# Shaping a minibinder against a Burkholderia helicase domain

The surface this binder covers is mostly helical, with a stretch of loop alongside, and it mixes aromatic and aliphatic side chains with polar and charged ones. It belongs to a DnaB-like helicase N-terminal domain-containing protein from Burkholderia. Every structure and every effect on binding described here comes from computation, not from experiment.

The target sequence: MLIDETDEYTFGEQIVLNAYLCRMARADTDWAWLCPADFSHDLHGRIFRHIRKLACEGTEHNVATVLDSMLTDRRSCVTPAVREYVEWLADGLPLPIAATQRAFHAFMQSTVSRRLHALTGAHAE

The 88-residue starting binder: SEYDRLLDEFLEEIRGYDFDDDIIEFAEAFVKRIKKRSKRVSPKQVKKFLRLARKFIIFFLTGLIIFNRRTGDIEELRRAKELLKEFR

Structure prediction before any mutation:
Amino acid sequence: MLIDETDEYTFGEQIVLNAYLCRMARADTDWAWLCPADFSHDLHGRIFRHIRKLACEGTEHNVATVLDSMLTDRRSCVTPAVREYVEWLADGLPLPIAATQRAFHAFMQSTVSRRLHALTGAHAE
Amino acid sequence: SEYDRLLDEFLEEIRGYDFDDDIIEFAEAFVKRIKKRSKRVSPKQVKKFLRLARKFIIFFLTGLIIFNRRTGDIEELRRAKELLKEFR
């Protein structure tokens, strides 16, 4: 699955996942209120779900452990393309300083907007 | 009114920190969105929305810490940590 890297919201999601996969962040302490639904791409949400599961179990979340966790989930379909994507997120994602900062801000703003809408939307439903 | 006081106090507080312009602009936009819904939002709900806004500011400061640790910007890392400690 090809994800457009020029989309700042998509890049922001990739940066967050990279931080977890490279052990720059822990999913049980860093941004701990994130959930899979905060990711606009199904694959990103799926990867994050396994990262969060490993963090809750007290296990390191890196490429190897995340892929192992996804493979043991009967509902996960870990294709060669998915494996390559997870590896690329950890080891191949370019992180130019200015673009990284903009993308993280875009992801944060998107998440805030979605969460605020859910709170106000609850009384609209 | 309590509604106006809650919103004004929040913005005054946020503006009193040494936050980056992005955080200030976020807080101002957040308050503006609450004001657009004022007829449907009680003061009790405003407090809940402001607690959400604080969580997102903490989210952003945590990101600054992680980002500056990665780039090795020691001064900005220290500043972000101090802001997070003060704001929490």

Substitutions are always in the binder, and each round is compared with the working design, the best one so far.

## Round 1: I24V and F56L

Both substitutions shrink hydrophobic side chains, I24 in helix 2 and F56 in helix 3. Their original contacts are unknown, because the starting binder cannot be placed reliably on the target.

The variant ranks worse and is dropped. Its placement is just as uncertain, so contacts offer no explanation.

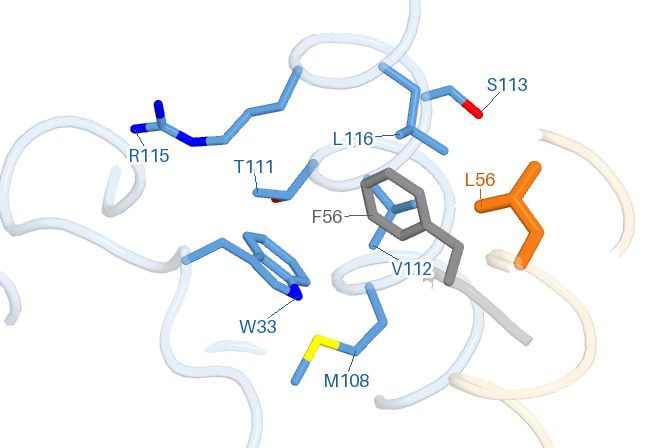
F56L near target W33, V112 and L116, with the old side chain in gray, the new one in orange and target residues in blue. Each close-up shows one of several predicted models, with close polar atoms joined by dashes; the text counts only contacts that most of the models share.

## Round 2: D22H and T71W

An aspartate in helix 2 becomes histidine, and a threonine in helix 3 becomes tryptophan. Neither old residue has dependable contacts to describe.

The pair is predicted to improve binding and enters the working design. The binder now has a definite position, with W71 against target I97, T100 and Q101, while H22 grazes target H105. The broad indole ring plausibly provides an anchor, though neither substitution is tested alone.

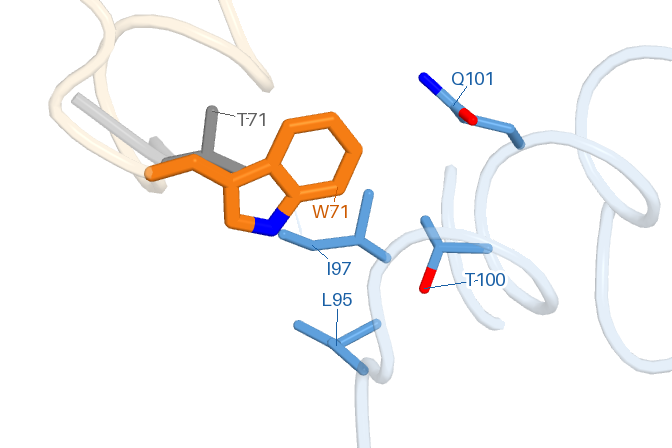
T71W with target L95, I97, T100 and Q101.

## Round 3: F30V and Q45Y

F30, in helix 2, rests on target V112 and L116. Q45, in helix 3, has no regular partner.

Together the substitutions are predicted to be harmless but no help, and neither is kept. V30 only brushes target L116, and Y45 just reaches target H123. Contacts gained elsewhere, including a backbone hydrogen bond between H22 and target H105, may offset the lost packing.

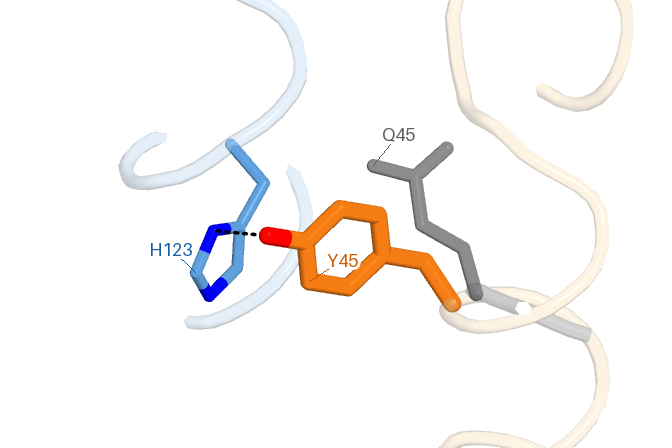
Q45Y beside target H123.

## Round 4: S38F and T62E

S38 sits in a loop with no lasting hold on the target. T62, in helix 3, lies against target D30 and W31.

This variant is expected to be a much stronger binder, and both substitutions carry forward. F38 covers target L116 and T120. E62 touches target W31 and hydrogen-bonds to its backbone, while binder R33 gains a hydrogen bond to target S113. The added packing and bonding apparently outweigh having a glutamate near the negative target D30.

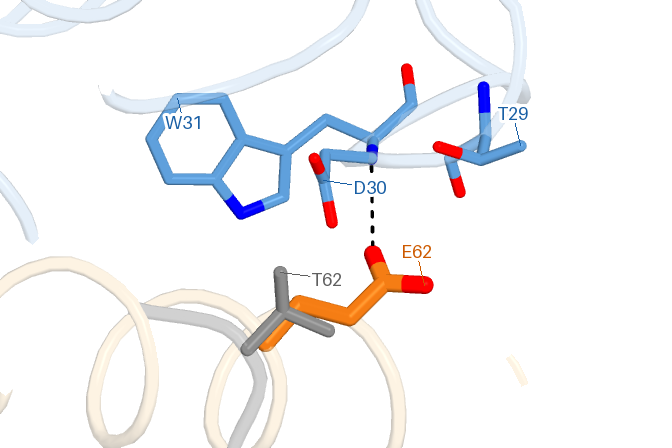
T62E with target T29, D30 and W31.

## Round 5: F26Y, F59V and E62R

F26, in helix 2, touches target V112. F59, in helix 3, meets target W31, W33, L34 and M108, with a backbone hydrogen bond to W31. E62 is bonded to that same tryptophan's backbone.

The trio ranks far worse and is discarded. R62 forms a salt bridge with target D30, but both hydrogen bonds to W31 disappear. V59 no longer reaches target L34, and Y26 moves to target Q109. An attractive charge pair seems unable to pay for the lost fit.

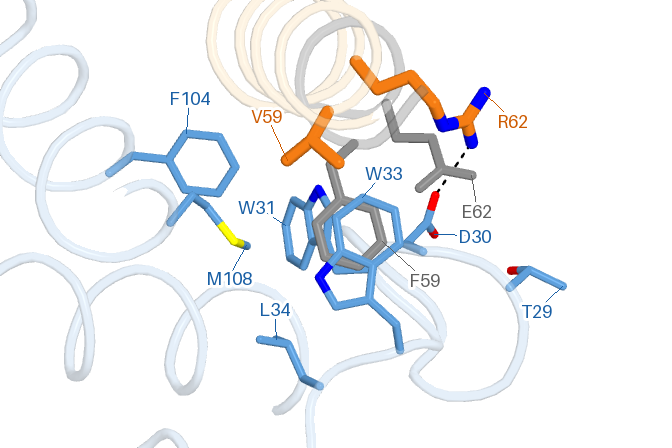
F59V and E62R among target D30, W31, W33, L34 and M108.

## Round 6: F30V and K48L

F30 still spans target V112 and L116, while K48, in helix 3, skims target L119.

Predicted binding is badly impaired, so the working design stands. V30 scarcely reaches target V112, and L48 finds no partner. Binder F38 loses target L116 and T120, and binder L52 loses target L119. Since round 3 tolerated F30V, the cost may come from K48L or from unsettling the newly added F38.

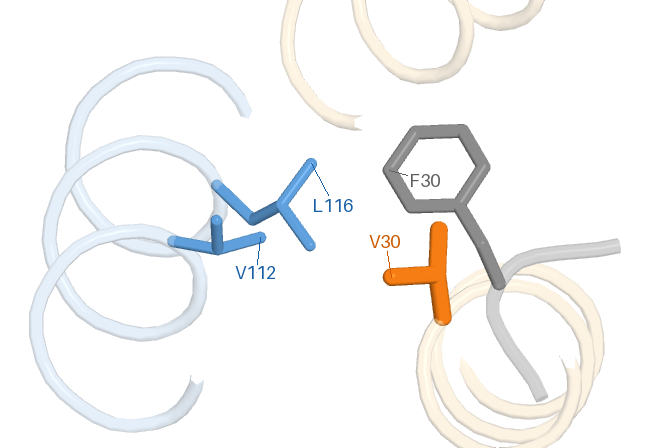
F30V with target V112 and L116.

## Round 7: H22I, V41I and R70M

H22 lies against target H105, and the loop residue V41 makes no consistent contact. R70, in helix 3, hydrogen-bonds to target N18 and touches target M24 and L95.

The set is predicted to be helpful, and all three join the working design. I22 reaches target H105 and Q109, M70 settles against target I15, A19 and M24, and I41 stays out of contact. The binder repositions, bringing F56 onto target L116 and F59 onto target T111 and V112, although F38 leaves L116. Methionine suits its nonpolar neighbors, but the gain may lie in the overall fit.

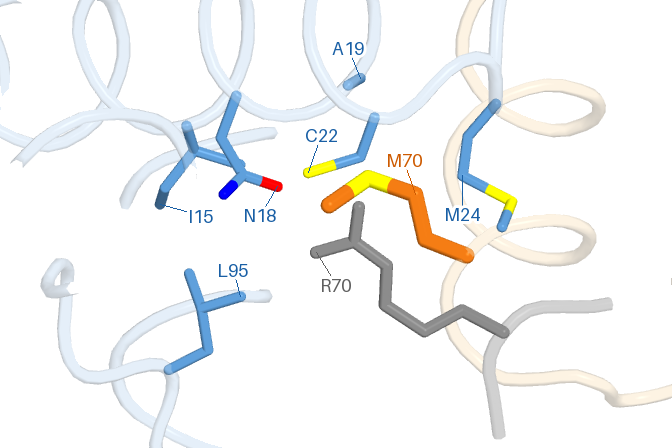
R70M with target I15, N18, A19, M24 and L95.

## Round 8: R33E and R69P

Binder R33, in helix 2, leans on target L116. R69, in helix 3, forms a salt bridge with target D30, touches target M24 and hydrogen-bonds to its backbone.

A much weaker binder is expected, and the pair is rejected. P69 keeps none of those interactions, E33 hardly reaches target L116, and the binder moves. Proline is the likelier culprit, since it removes a well-matched positive charge and lacks the backbone NH that a helix needs.

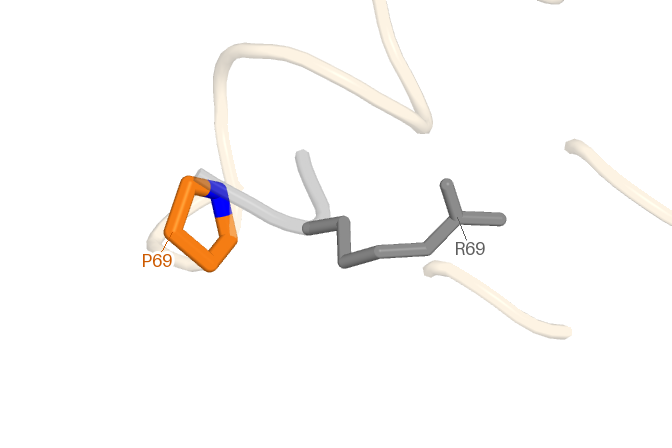
R69P, with the old binder laid onto the new pose and no target residue near enough to draw.

## Round 9: I23S, Q45Y and F56L

Neither I23, in helix 2, nor Q45 engages the target. F56 fits among target W33, V112, R115 and L116.

The result ranks far worse and is set aside. L56 keeps only target V112, and S23 and Y45 make no steady contact. As the binder shifts, I22, F26 and F30 all lose packing. The smaller residue at 56 may contribute, but serine at 23 could also loosen the binder's own fold.

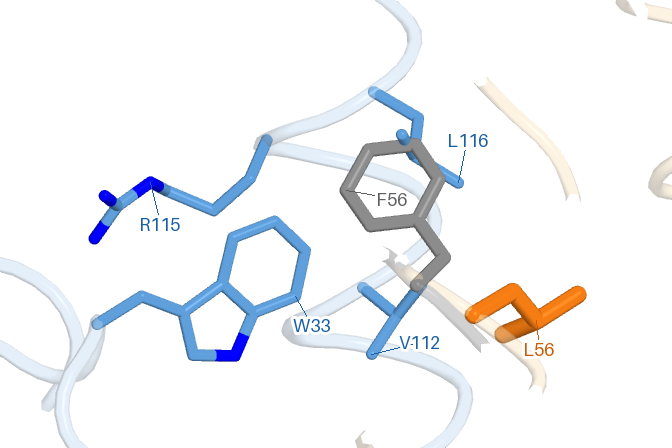
F56L with target W33, V112, R115 and L116.

## Round 10: D20N and L52E

D20 is a loop residue without a target partner. L52, in helix 3, rests against target L119.

These substitutions are predicted to be very harmful and are not retained. N20 remains unengaged. E52 still touches target L119, but the binder moves, and F56 loses target L116 while F59 loses target T111. A carboxylate is probably a poor replacement in a leucine-to-leucine contact, though D20N may share the blame.

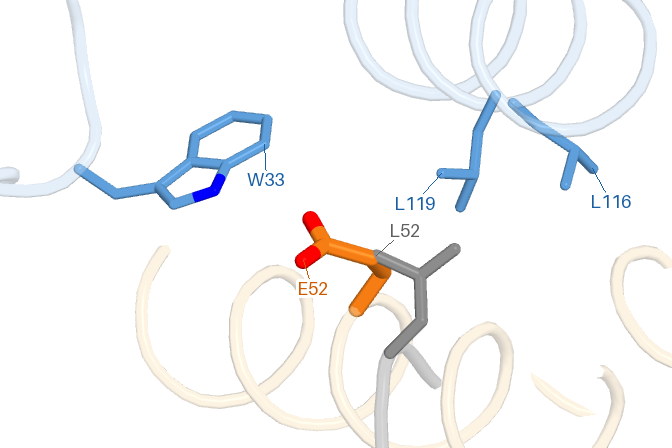
L52E with target W33, L116 and L119.

## Round 11: I22H and E62W

I22 touches target H105 and Q109, and E62 sits against target W31.

The variant ranks much worse, leaving the working design unchanged. H22 retains only target H105, while W62 lies on target D30 and W31. These modest contact changes do not explain so large a drop, but a bigger side chain evidently guarantees nothing.

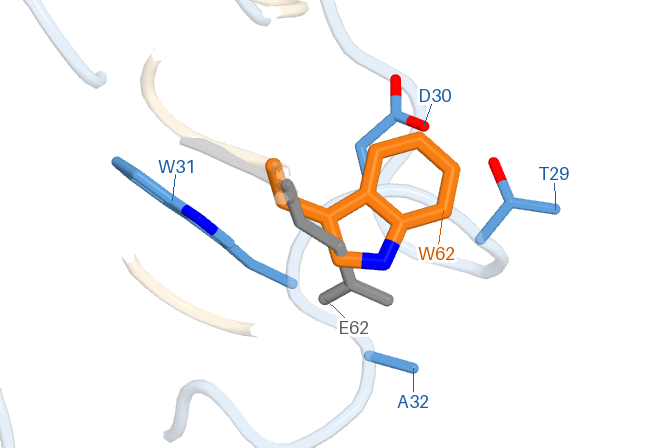
E62W with target T29, D30, W31 and A32.

## Round 12: F26S, F30V and K81E

F26 and F30 cover target V112 and L116, respectively. K81, in helix 4, is out of contact.

The combination is predicted to impair binding severely and is dropped. S26 merely grazes target Q109, V30 holds on to target L116, and E81 has no partner. The binder shifts, and F56 and F59 both lose packing. Removing two neighboring rings probably leaves helix 2 too little hydrophobic bulk.

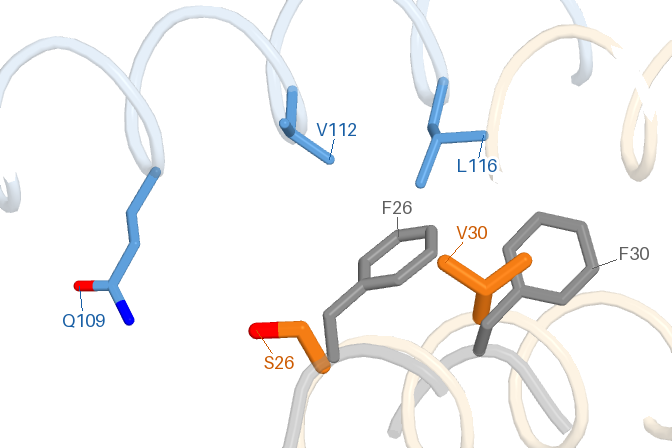
F26S and F30V with target Q109, V112 and L116.

## Round 13: F30V and R33E

Binder F30 and R33 both rest on target L116.

The predicted effect is about neutral, and the working design stays. V30 keeps a faint contact with target L116, E33 lets go, and binder F49 picks up target H123. These two positions appear fairly forgiving here, which strengthens the suspicion that R69P caused the drop in round 8.

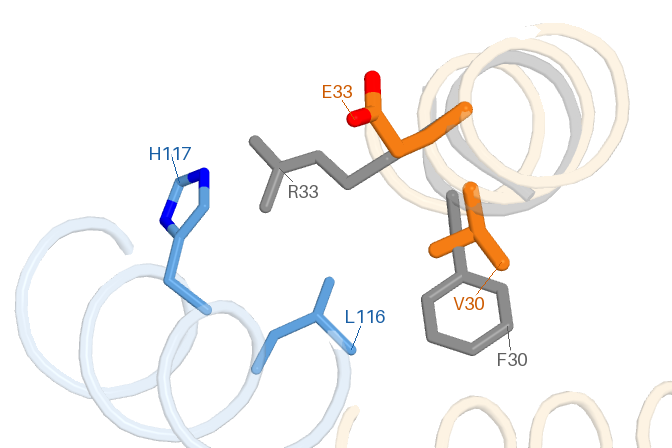
R33E and F30V near target L116 and H117.

## Round 14: I22L and K55N

I22 spans target H105 and Q109, while K55, in helix 3, only brushes target W33.

This design is expected to be a far weaker binder and is not kept. L22 touches only target H105, and N55 moves against target W33. With the binder displaced, F56 loses target L116 and F59 loses target T111 and V112. Either substitution could be responsible, since leucine branches differently from isoleucine and asparagine tends to destabilize helices.

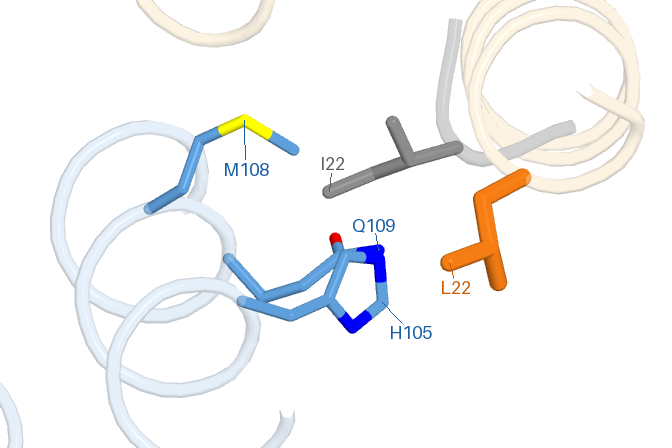
I22L with target H105, M108 and Q109.

## Round 15: R33Y, F59L and M70I

Binder R33 touches target L116, and M70 meets target I15, A19 and M24. F59 contacts target W31, W33, M108, T111 and V112, including its backbone hydrogen bond to W31.

The variant ranks worse and is passed over. In a shifted arrangement, Y33 touches target H117 and hydrogen-bonds to target T120, while I70 meets target A19, R23, A25 and W31. L59 keeps only target W33. As in round 5, shrinking F59 plausibly costs more than the new contacts return.

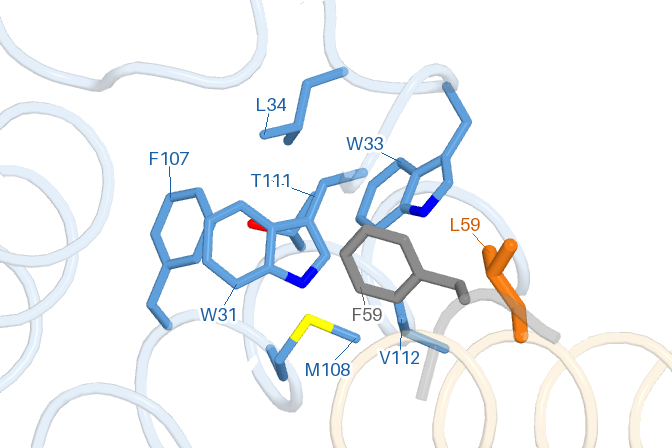
F59L among target W31, W33, M108, T111 and V112.

## Round 16: I22Q, F56G and M70N

I22 lies on target H105 and Q109, F56 on target W33, V112, R115 and L116, and M70 on target I15, A19 and M24.

All told, the substitutions are predicted to be harmless, though with no gain they are not adopted. G56 makes only glancing contacts, and N70 keeps just target M24. The binder resettles, adding a backbone hydrogen bond between Q22 and target H105 and a hydrogen bond between binder R33 and target S113. These may compensate, but contacts do not fully explain the tolerance. The result cautions against blaming round 9 on the loss of F56 alone.

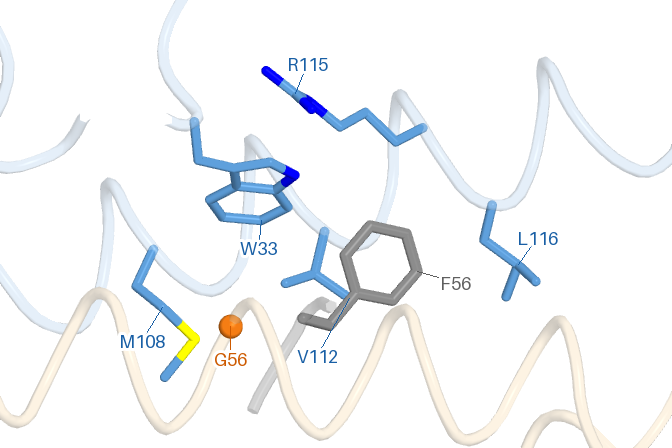
F56G with target W33, M108, V112, R115 and L116.

## Round 17: F26H, G63Y and I66H

F26 touches target V112. In helix 3, G63 lies just within reach of target W31, F104 and M108, and I66 sits among target A25, D30, W31 and F104.

The set is predicted to be severely harmful and is discarded. The binder can no longer be placed with confidence, so new contacts are unknown. Tyrosine may not fit where glycine allowed a close approach, and the histidines make two hydrophobic contact sites more polar.

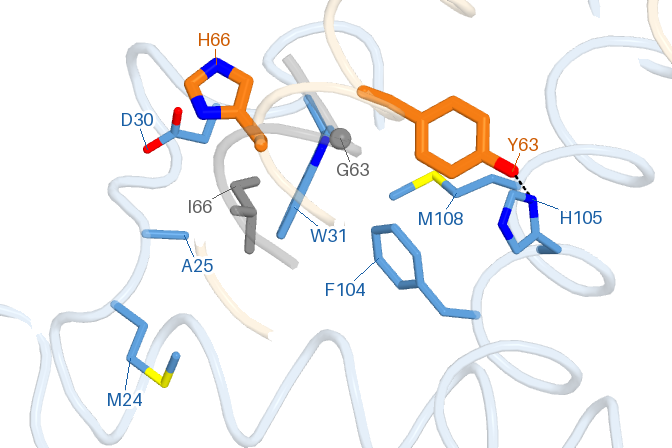
I66H and G63Y near target A25, D30, W31, F104 and M108.

## The final design

The best design overall comes from round 7: SEYDRLLDEFLEEIRGYDFDDIIIEFAEAFVKRIKKRFKRISPKQVKKFLRLARKFIIFFLEGLIIFNRMWGDIEELRRAKELLKEFR

Relative to the start it carries D22I, S38F, V41I, T62E, R70M and T71W. It ranks far better, and its predicted interface is confident.

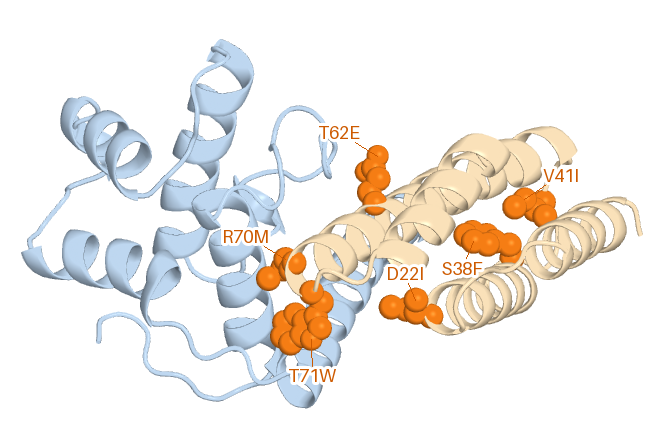
The whole final complex, with the target in pale blue, the binder in pale orange and side chains that differ from the start as orange spheres.

## What this target wants

The predictions favor a broad hydrophobic face, carried mainly by binder helix 3. F59 lies at its center, between the target's W31 and W33 and its M108, T111 and V112, and both variants that shrink it rank worse. F60 adds packing on target M108 and V112, and I66 and F67 flank target F104. At one end, W71 covers target L95 through T100. At the other, L52 meets target L119. From helix 2, F26 supplies a ring for target V112.

Near the target's loop, the models favor arginine at binder position 69, facing target D30, and glutamate at 62, against target W31. Isoleucine at 22, phenylalanine at 56 and methionine at 70 fit well, though one combined replacement is tolerated. Binder positions 30 and 33 allow some latitude, depending on context.

Because substitutions come in groups, the warnings are inferences. The predictions argue against proline at binder position 69, a charge at 52, bulk at 63, and small or polar replacements at 26, 59 and 66. They also discourage trading existing packing for a salt bridge that looks attractive in isolation.